# Nanobody mutations against a PqqD family protein

The target, a PqqD family protein from a Deltaproteobacteria bacterium: MRDPPERRNPVKQECERFSPDTIVQATPGKTFSAVEDEVVILDLEKGTYFALDEVGRFVWERLQAPKGVEELEAAILETYEVEPDVCRNDLLELLADLDRQGLIEIVE

The starting nanobody (numbered sequentially, as is the target): QVQLQESGGGLVQPGGSLRLSCAASGTELPGNADGWYRQAPGKERELVASITSFQMLMYAESVEGRFTISRDNVKNTLYLQMNSLKPEDTAMYYCRDGTDISWGQGTQVTVSS

Modelled complex:
């Protein structure tokens, strides 16, 4: 799953934009394809593409419609064997990365 | 401060493979090298691949399906596996620490017949 935190710099962009009630969705118009248990997302304007692992794909697929952060966390916990604190931290980090890359947006 | 040392470059024929390594070291903290960049003569340095989070990898479209970034956290080493190399991949390749914009000296990759 995730390496211990001591092998990374402190996460200073720890997801201050995301509360449990925050609603997010995938930015419209992104092309993506599922490959086995992963997903590849293409960003034609930046000339880049992203590969998400199994849990990242799970989240991405649900974000094709507006979803609450708490709702996503609950879905992961129901589907995978992971400690709740690990799930929350990993989810928030993923959402922050997706947001930074313009792949998701907050729905008001 | 993180010190970065790239290796693994060289001269290879089109269609060949190379594996680049980036060893990171520092006086106090393990390095967090998380990206590979390249610069061809007369061009700007461009992203090749990055580990943006534990669950997400980012690649330049131009290397679609041919390059794989990975990291060995025990060795504190970042890798770039380059397959199906093309002449357009010829460049100096650099690794970068995502928190301290530090670059190594680079390793030259030359793809020519």
């Amino acid at each position: 799953m995730r390496d211990p935190p001591e092998r990374r710099n402190p996460v200073k962009q720890e997801c201050e934009r995301f509360s449990p009630d925050t609603i997010v969705q995938a930015t419209p118009g992104k092309t993506f394809s599922a490959v086995e248990d992963e997903v590849v997302i293409l960003d034609l304007e930046k000339g880049t593409y992203f590969a998400l692992d199994e849990v990242g794909r799970f989240v991405w697929e649900r974000l094709q419609a507006p979803k609450g952060v708490e709702e996503l966390e609950a879905a992961i916990l129901e589907t995978y064997e992971v400690e709740p604190d690990v799930c929350r931290n990993d989810l928030l980090e993923l959402l922050a990365d997706l947001d930074r890359q313009g792949l998701i947006e907050i729905v008001e | 401060q993180v010190q970065l040392q790239e290796s693994g470059g060289g001269l290879v024929q089109p269609g060949g493979s190379l594996r680049l390594s980036c060893a990171a070291s520092g006086t106090e903290l393990p390095g967090n090298a998380d990206g590979w960049y390249r610069q061809a003569p007369g061009k700007e340095r461009e992203l090749v691949a990055s580990i943006t989070s534990f669950q997400m990898l980012m690649y330049a479209e131009s290397v679609e399906g041919r390059f794989t970034i990975s990291r060995d956290n025990v060795k504190n080493t970042l890798y770039l596996q380059m397959n199906s190399l093309k002449p357009e991949d010829t460049a100096m390749y650099y690794c970068r620490d995502g928190t301290d914009i530090s670059w190594g000296q680079g390793t030259q990759v030359t793809v020519s017949s």

All structures and binding outcomes here were predicted by computer, not measured.

## Step 1: S53R

Binder Ser53, in CDR2, packed against target Glu93 and Asp97 and hydrogen-bonded to Asp97. The S53R change was predicted to hurt binding, and the parent sequence stayed. Arginine formed a salt bridge with Glu93 but gave up the Asp97 bonds, suggesting that a small hydroxyl suited this helix better.

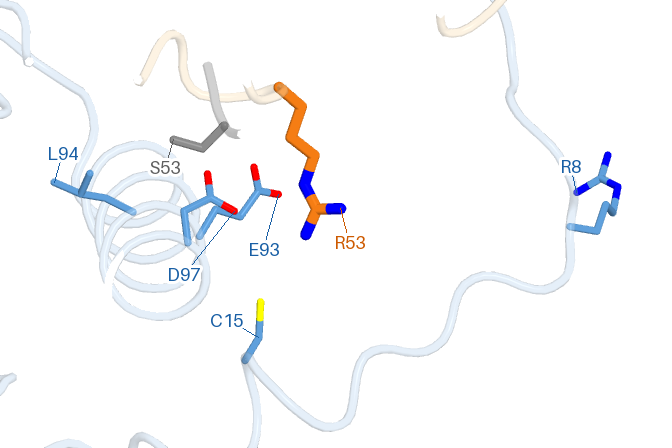
S53R near target Glu93 and Asp97, with the old side chain gray, the new one orange and target residues blue. Here and below, any dashes link polar atoms that lie close in one sampled model; some don't hold up in repeat predictions, and the text doesn't count them.

## Step 2: M56L and Y59Q

In CDR2, Met56 lay against target Phe50, Leu52, Asp97 and Leu98, while Tyr59 packed and paired backbones with target Tyr49. Where these mutations were made, predicted affinity fell sharply, and both were dropped. No reliable complex emerged, so neither could be singled out.

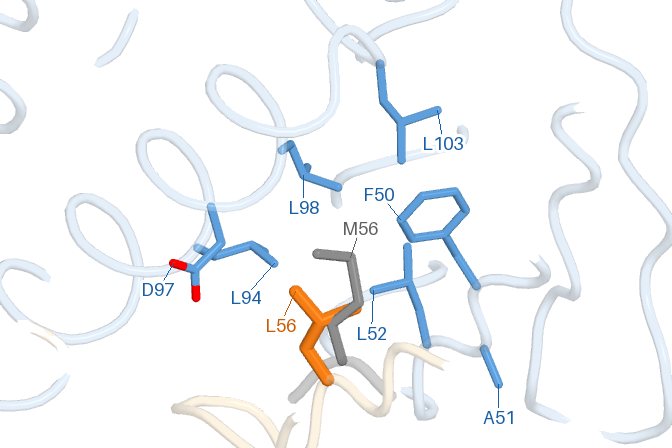
M56L among target Phe50, Leu52, Asp97 and Leu98.

## Step 3: F54G and L57T

The CDR2 residue Phe54 grazed target Glu93, and Leu57 paired backbones with target Ala51. I'd call this pair a loser for predicted binding, and it was discarded. The nanobody docked differently, with the Gly54 backbone bonding to target Asp90 and Thr57 to target Asp53. Leaving the original strand pairing may have been costly.

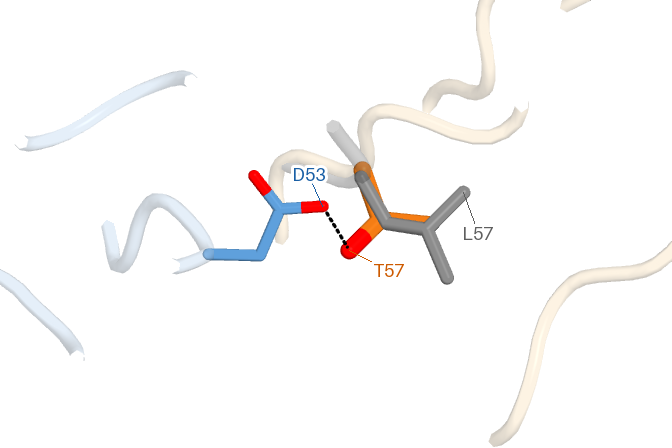
L57T beside target Asp53, with the old binder overlaid on the new pose.

## Step 4: F54R and D100Y

Phe54 had only its slight contact with target Glu93, and Asp100, in CDR3, had no steady partner. The double change was predicted to help binding and became the parent sequence. Arg54 formed salt bridges with target Asp90 and Glu93, while Tyr100 brushed target Pro5. A positive charge plausibly suited that acidic helix, although neither mutation was tried alone.

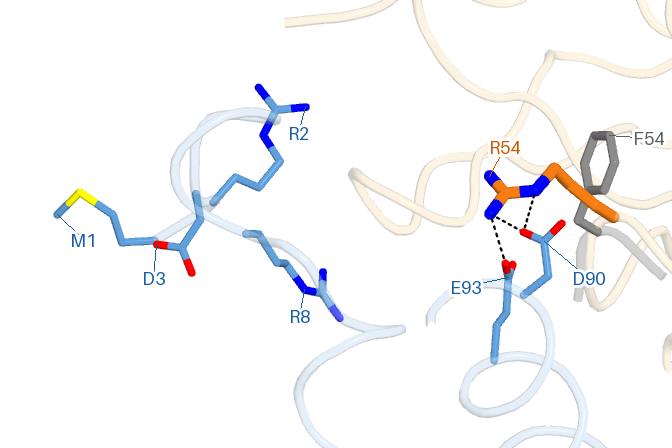
F54R near target Asp90 and Glu93.

## Step 5: M58Y

Met58, in CDR2, rested on target Phe50 and Gln101. With M58Y, predicted affinity plunged, so methionine stayed. The model found no convincing pose, perhaps because a rigid, bulky ring could not fit where the flexible chain had.

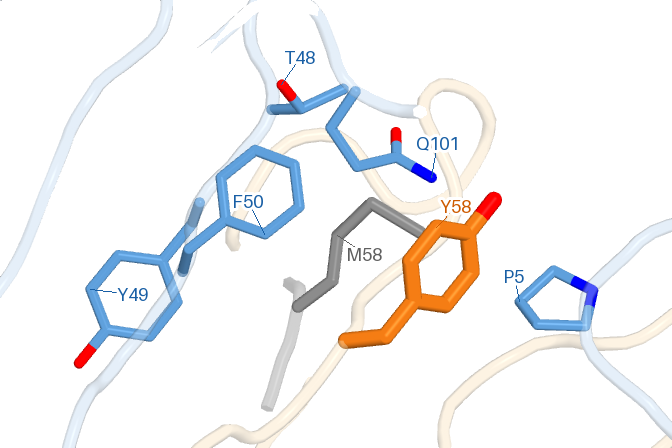
M58Y near target Thr48, Phe50 and Gln101.

## Step 6: Y59N and I101L

Tyr59 lay along target Tyr49, and Ile101, in CDR3, packed against target Arg8. I'd call these a heavy loss for predicted binding, and neither was kept. There was no dependable pose to inspect, but this second setback involving Tyr59 hinted that its ring mattered.

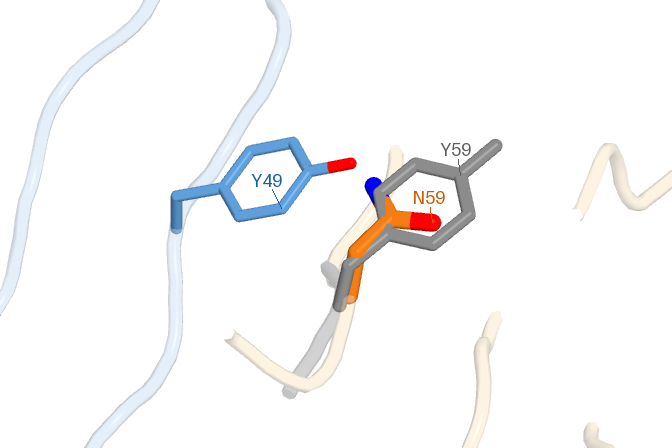
Y59N beside target Tyr49.

## Step 7: M58F and Y100L

Met58 contacted target Phe50 and Gln101, whereas Tyr100 only skimmed target Pro5. The change was predicted to hurt binding badly and was rejected. Again no trustworthy complex formed. The result echoed M58Y, consistent with a poor fit for rings at 58, though Y100L may have contributed.

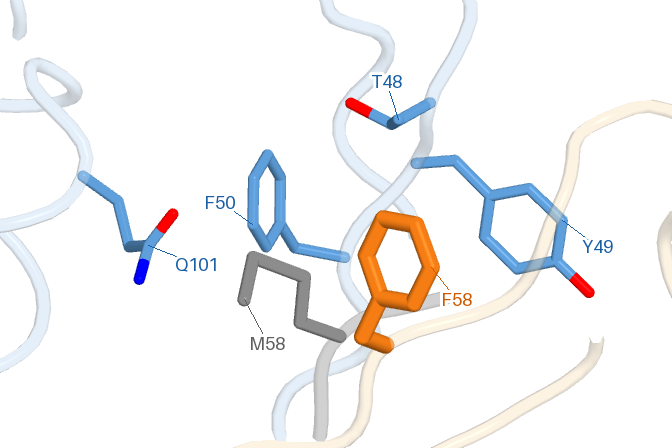
M58F near target Phe50 and Gln101.

## Step 8: M56N and M58Q

Both methionines touched target Phe50, with Met56 also reaching Leu52, Asp97 and Leu98, and Met58 reaching Gln101. Where both were replaced, modelled affinity dropped steeply, and the parent sequence stood. The binder had no well-defined placement. Polar amides probably made poor substitutes on this largely hydrophobic patch.

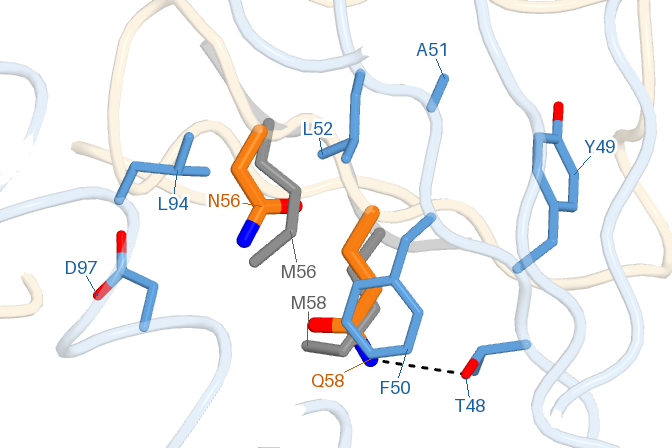
M56N and M58Q around target Phe50 and Leu52.

## Step 9: M58E

This mutation put an acid in place of the methionine resting on target Phe50 and Gln101. I'd call M58E a winner for predicted binding, and it joined the parent sequence. Glu58 still packed on Phe50, and added a salt bridge to target Lys46, plus packing and a hydrogen bond with Thr48. The Arg54 backbone also bonded to target Glu93. Glutamate apparently combined a slim, packable stem with a tip suited to its polar neighbors.

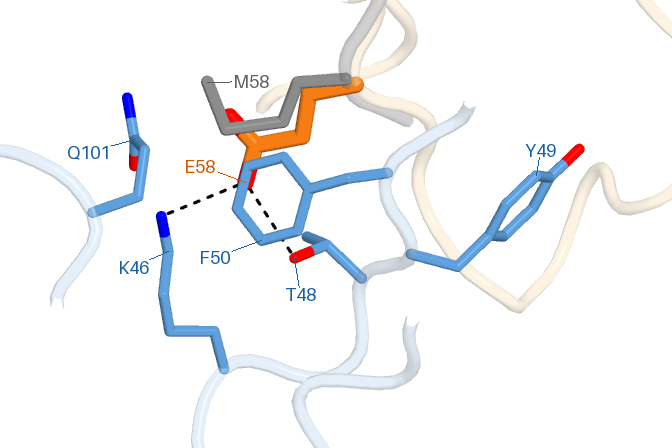
M58E near target Lys46, Thr48 and Phe50.

## Step 10: M56D and E58Q

Met56 sat among target Phe50, Leu52, Asp97, Leu98 and Leu103, while Glu58 engaged Lys46, Thr48 and Phe50. The change was predicted to damage binding severely and was abandoned. No credible pose resulted. Aspartate would put a negative charge among hydrophobic groups and beside Asp97, and glutamine could not form the salt bridge, so either might have been responsible.

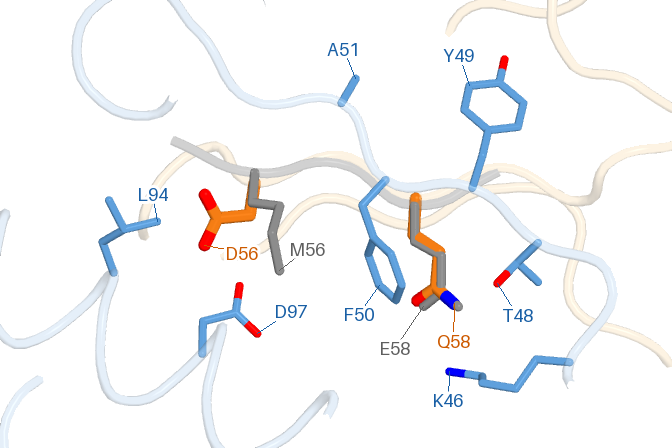
M56D and E58Q overlaid on the earlier pose, near target Lys46, Phe50 and Asp97.

## Step 11: T99S and I101L

In CDR3, Thr99 grazed target Glu6, Arg7 and Arg8, and Ile101 now had no stable contact. With these mutations, predicted affinity was roughly preserved, and the parent sequence remained. Neither new residue found a steady partner, and Tyr100 lost its packing on target Pro5, suggesting that this loop contributed little.

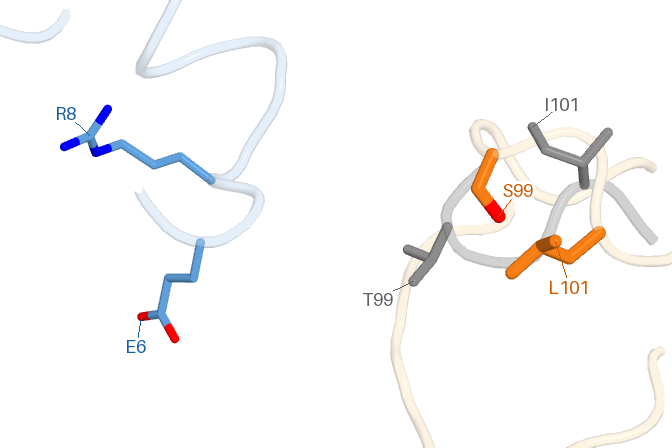
T99S and I101L near target Glu6 and Arg8.

## Step 12: T99D

Here Thr99, with its faint contacts to target Glu6, Arg7 and Arg8, changed alone. I'd call T99D neutral for predicted binding, and it was not adopted at this step. Aspartate merely brushed Arg8, so a nearby opposite charge had not produced a salt bridge.

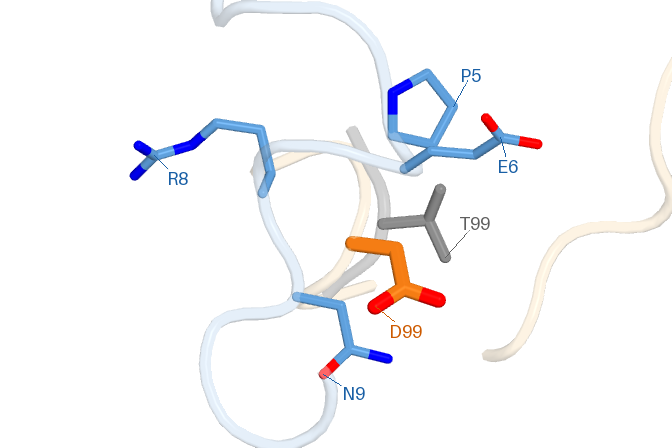
T99D near target Glu6 and Arg8.

## Step 13: L57K and T99D

Leu57 paired backbones with target Ala51, and Thr99 skimmed target Glu6, Arg7 and Arg8. The combined change was predicted to help binding, and both mutations were carried forward. Lys57 kept the pairing, and Asp99 made a backbone hydrogen bond with Arg7. Since T99D alone had been neutral, the gain probably needed lysine, although its contacts did not reveal why.

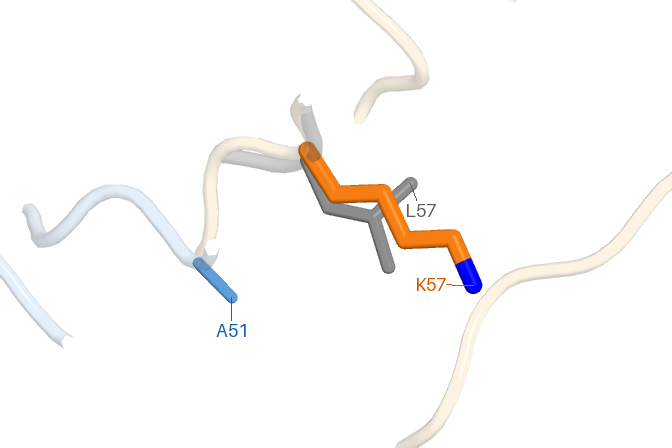
L57K beside target Ala51.

## Step 14: Y59D and Y100W

Tyr59 packed and paired backbones with target Tyr49, and Tyr100 rested on target Pro5. Where these mutations were made, computed affinity fell a long way, and both were discarded. Asp59 retained both kinds of contact, and Trp100 spread over Pro5, Glu6 and Arg7. Binder Glu61 gained packing on target Gly47, but binder Glu64 left Tyr49 and Arg54 lost its backbone bond to Glu93. Extra CDR3 contact apparently could not make up for losing the ring at 59.

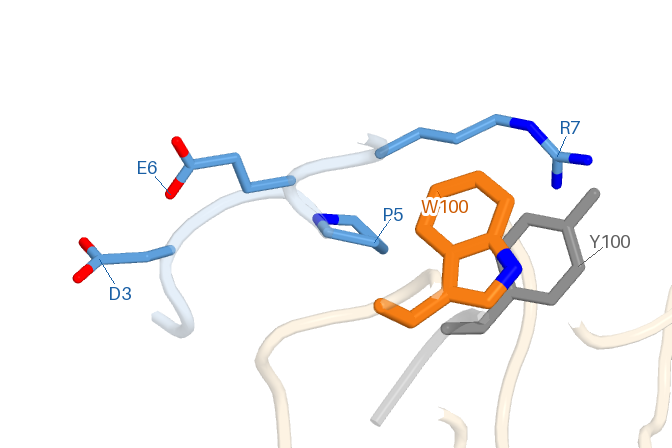
Y100W near target Pro5, Glu6 and Arg7.

## Step 15: Q55G and E58L

Gln55, in CDR2, paired backbones with target Asp53 and packed against it and Leu94, while Glu58 engaged target Lys46, Thr48 and Phe50. I'd call this pair a major loser for predicted binding, and it was rejected. Leu58 kept the packing but lost the polar bonds, and Gly55 only grazed target Ala51. The pose shifted, taking binder Ser53 off Glu93 and Asp97 as Thr52 settled against Asp97. The lost salt bridge and a looser backbone could both have mattered.

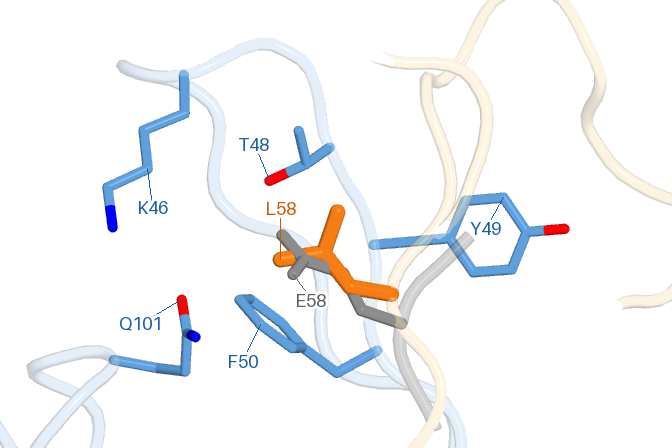
E58L near target Lys46, Thr48 and Phe50.

## Step 16: Y59H and Y100R

These tyrosines lay against target Tyr49 and Pro5, respectively. The change was predicted to hurt binding, so both stayed. His59 preserved the backbone pairing and packing, while Arg100 barely reached target Arg7. Histidine's smaller ring may have been an incomplete substitute, or arginine may have been unwelcome near another positive charge.

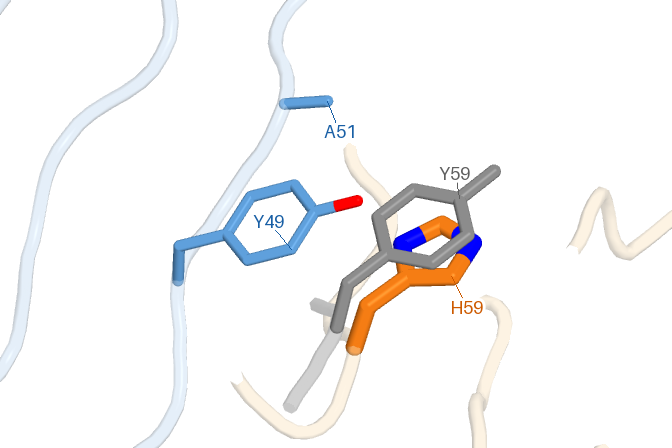
Y59H near target Tyr49 and Ala51.

## Step 17: R54P and Y100H

Arg54 formed salt bridges with target Asp90 and Glu93, and Tyr100 packed on target Pro5. With both replaced, predicted affinity held about level, and the parent sequence was retained. Pro54 simply packed against Glu93, binder Ser53 lost its own packing there, and His100 had no steady partner. The salt bridges thus looked dispensable, unless proline compensated by stiffening the loop.

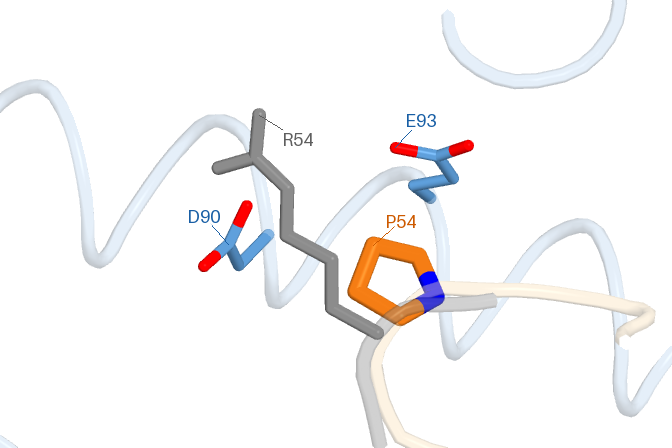
R54P near target Asp90 and Glu93.

## Step 18: D99E

Asp99 made a backbone hydrogen bond with target Arg7. I'd call D99E neutral for predicted binding, and aspartate stayed. The longer glutamate held no steady contact, implying that the bond had been worth little.

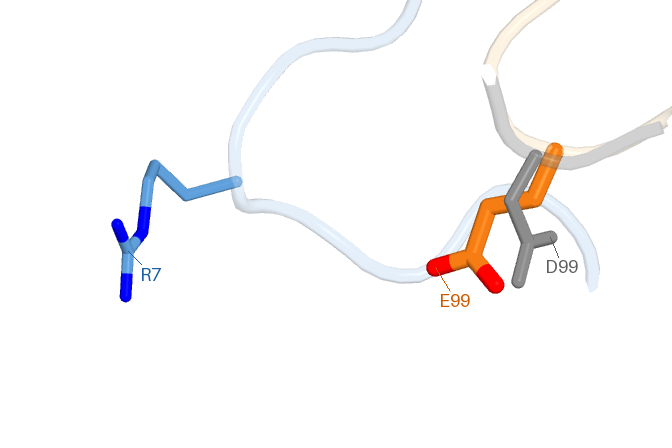
D99E near target Arg7.

## Step 19: Q55N and M56V

Gln55 contacted target Asp53 and Leu94, and Met56 lay against target Phe50, Leu52, Asp97 and Leu98. The change was about neutral for predicted binding and was not kept. Asn55 hydrogen-bonded to Asp53, and Val56 still packed on Leu52 and Leu98. Binder Ser53 lost its hold on Glu93 and Asp97, but new packing by Thr52 on Asp97, and by Arg54 on Asp90 and Leu94, may have compensated.

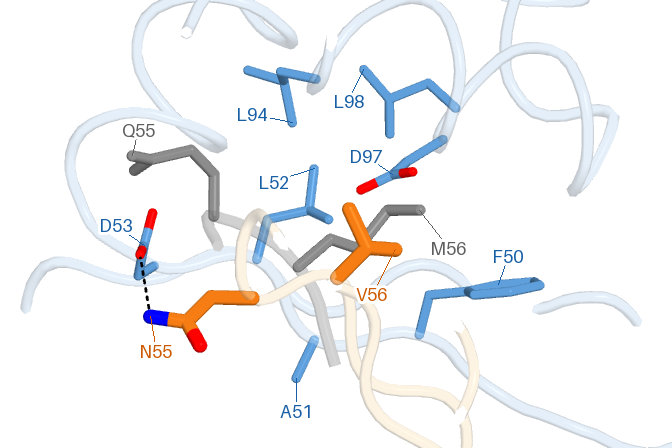
Q55N and M56V near target Leu52, Asp53 and Leu98.

## The best design and what the target wants

The best design came from step 13 and carried F54R, L57K, M58E, T99D and D100Y. Its modelled interface was confident, and its predicted binding was far better than the starting nanobody's.

Its sequence: QVQLQESGGGLVQPGGSLRLSCAASGTELPGNADGWYRQAPGKERELVASITSRQMKEYAESVEGRFTISRDNVKNTLYLQMNSLKPEDTAMYYCRDGDYISWGQGTQVTVSS

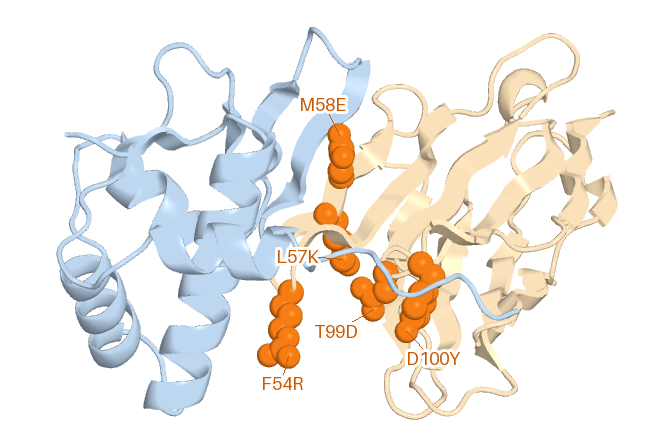
The final complex, with the target pale blue, the binder pale orange and mutated side chains as orange spheres.

The predictions favored an interface carried by CDR2 and the adjoining framework, with binder residues 55, 57, 59 and 61 pairing backbones with target Asp53, Ala51, Tyr49 and Gly47. The clearest side-chain preference was glutamate at 58, reaching target Lys46 and Thr48 over Phe50. Tyrosine at 59 and a hydrophobic residue at 56, either methionine or valine, also appeared important, though both positions were only changed in pairs.

Against the target's acidic helix, the predictions preferred serine to arginine at 53 and accepted arginine or proline at 54. Lysine appeared useful at 57, while CDR3 tolerated several substitutions. The changes to avoid, on this computed evidence, were aromatic rings or loss of the acid at 58, polar residues at 56, replacement of Tyr59, and glycines at 54 or 55, which accompanied altered poses.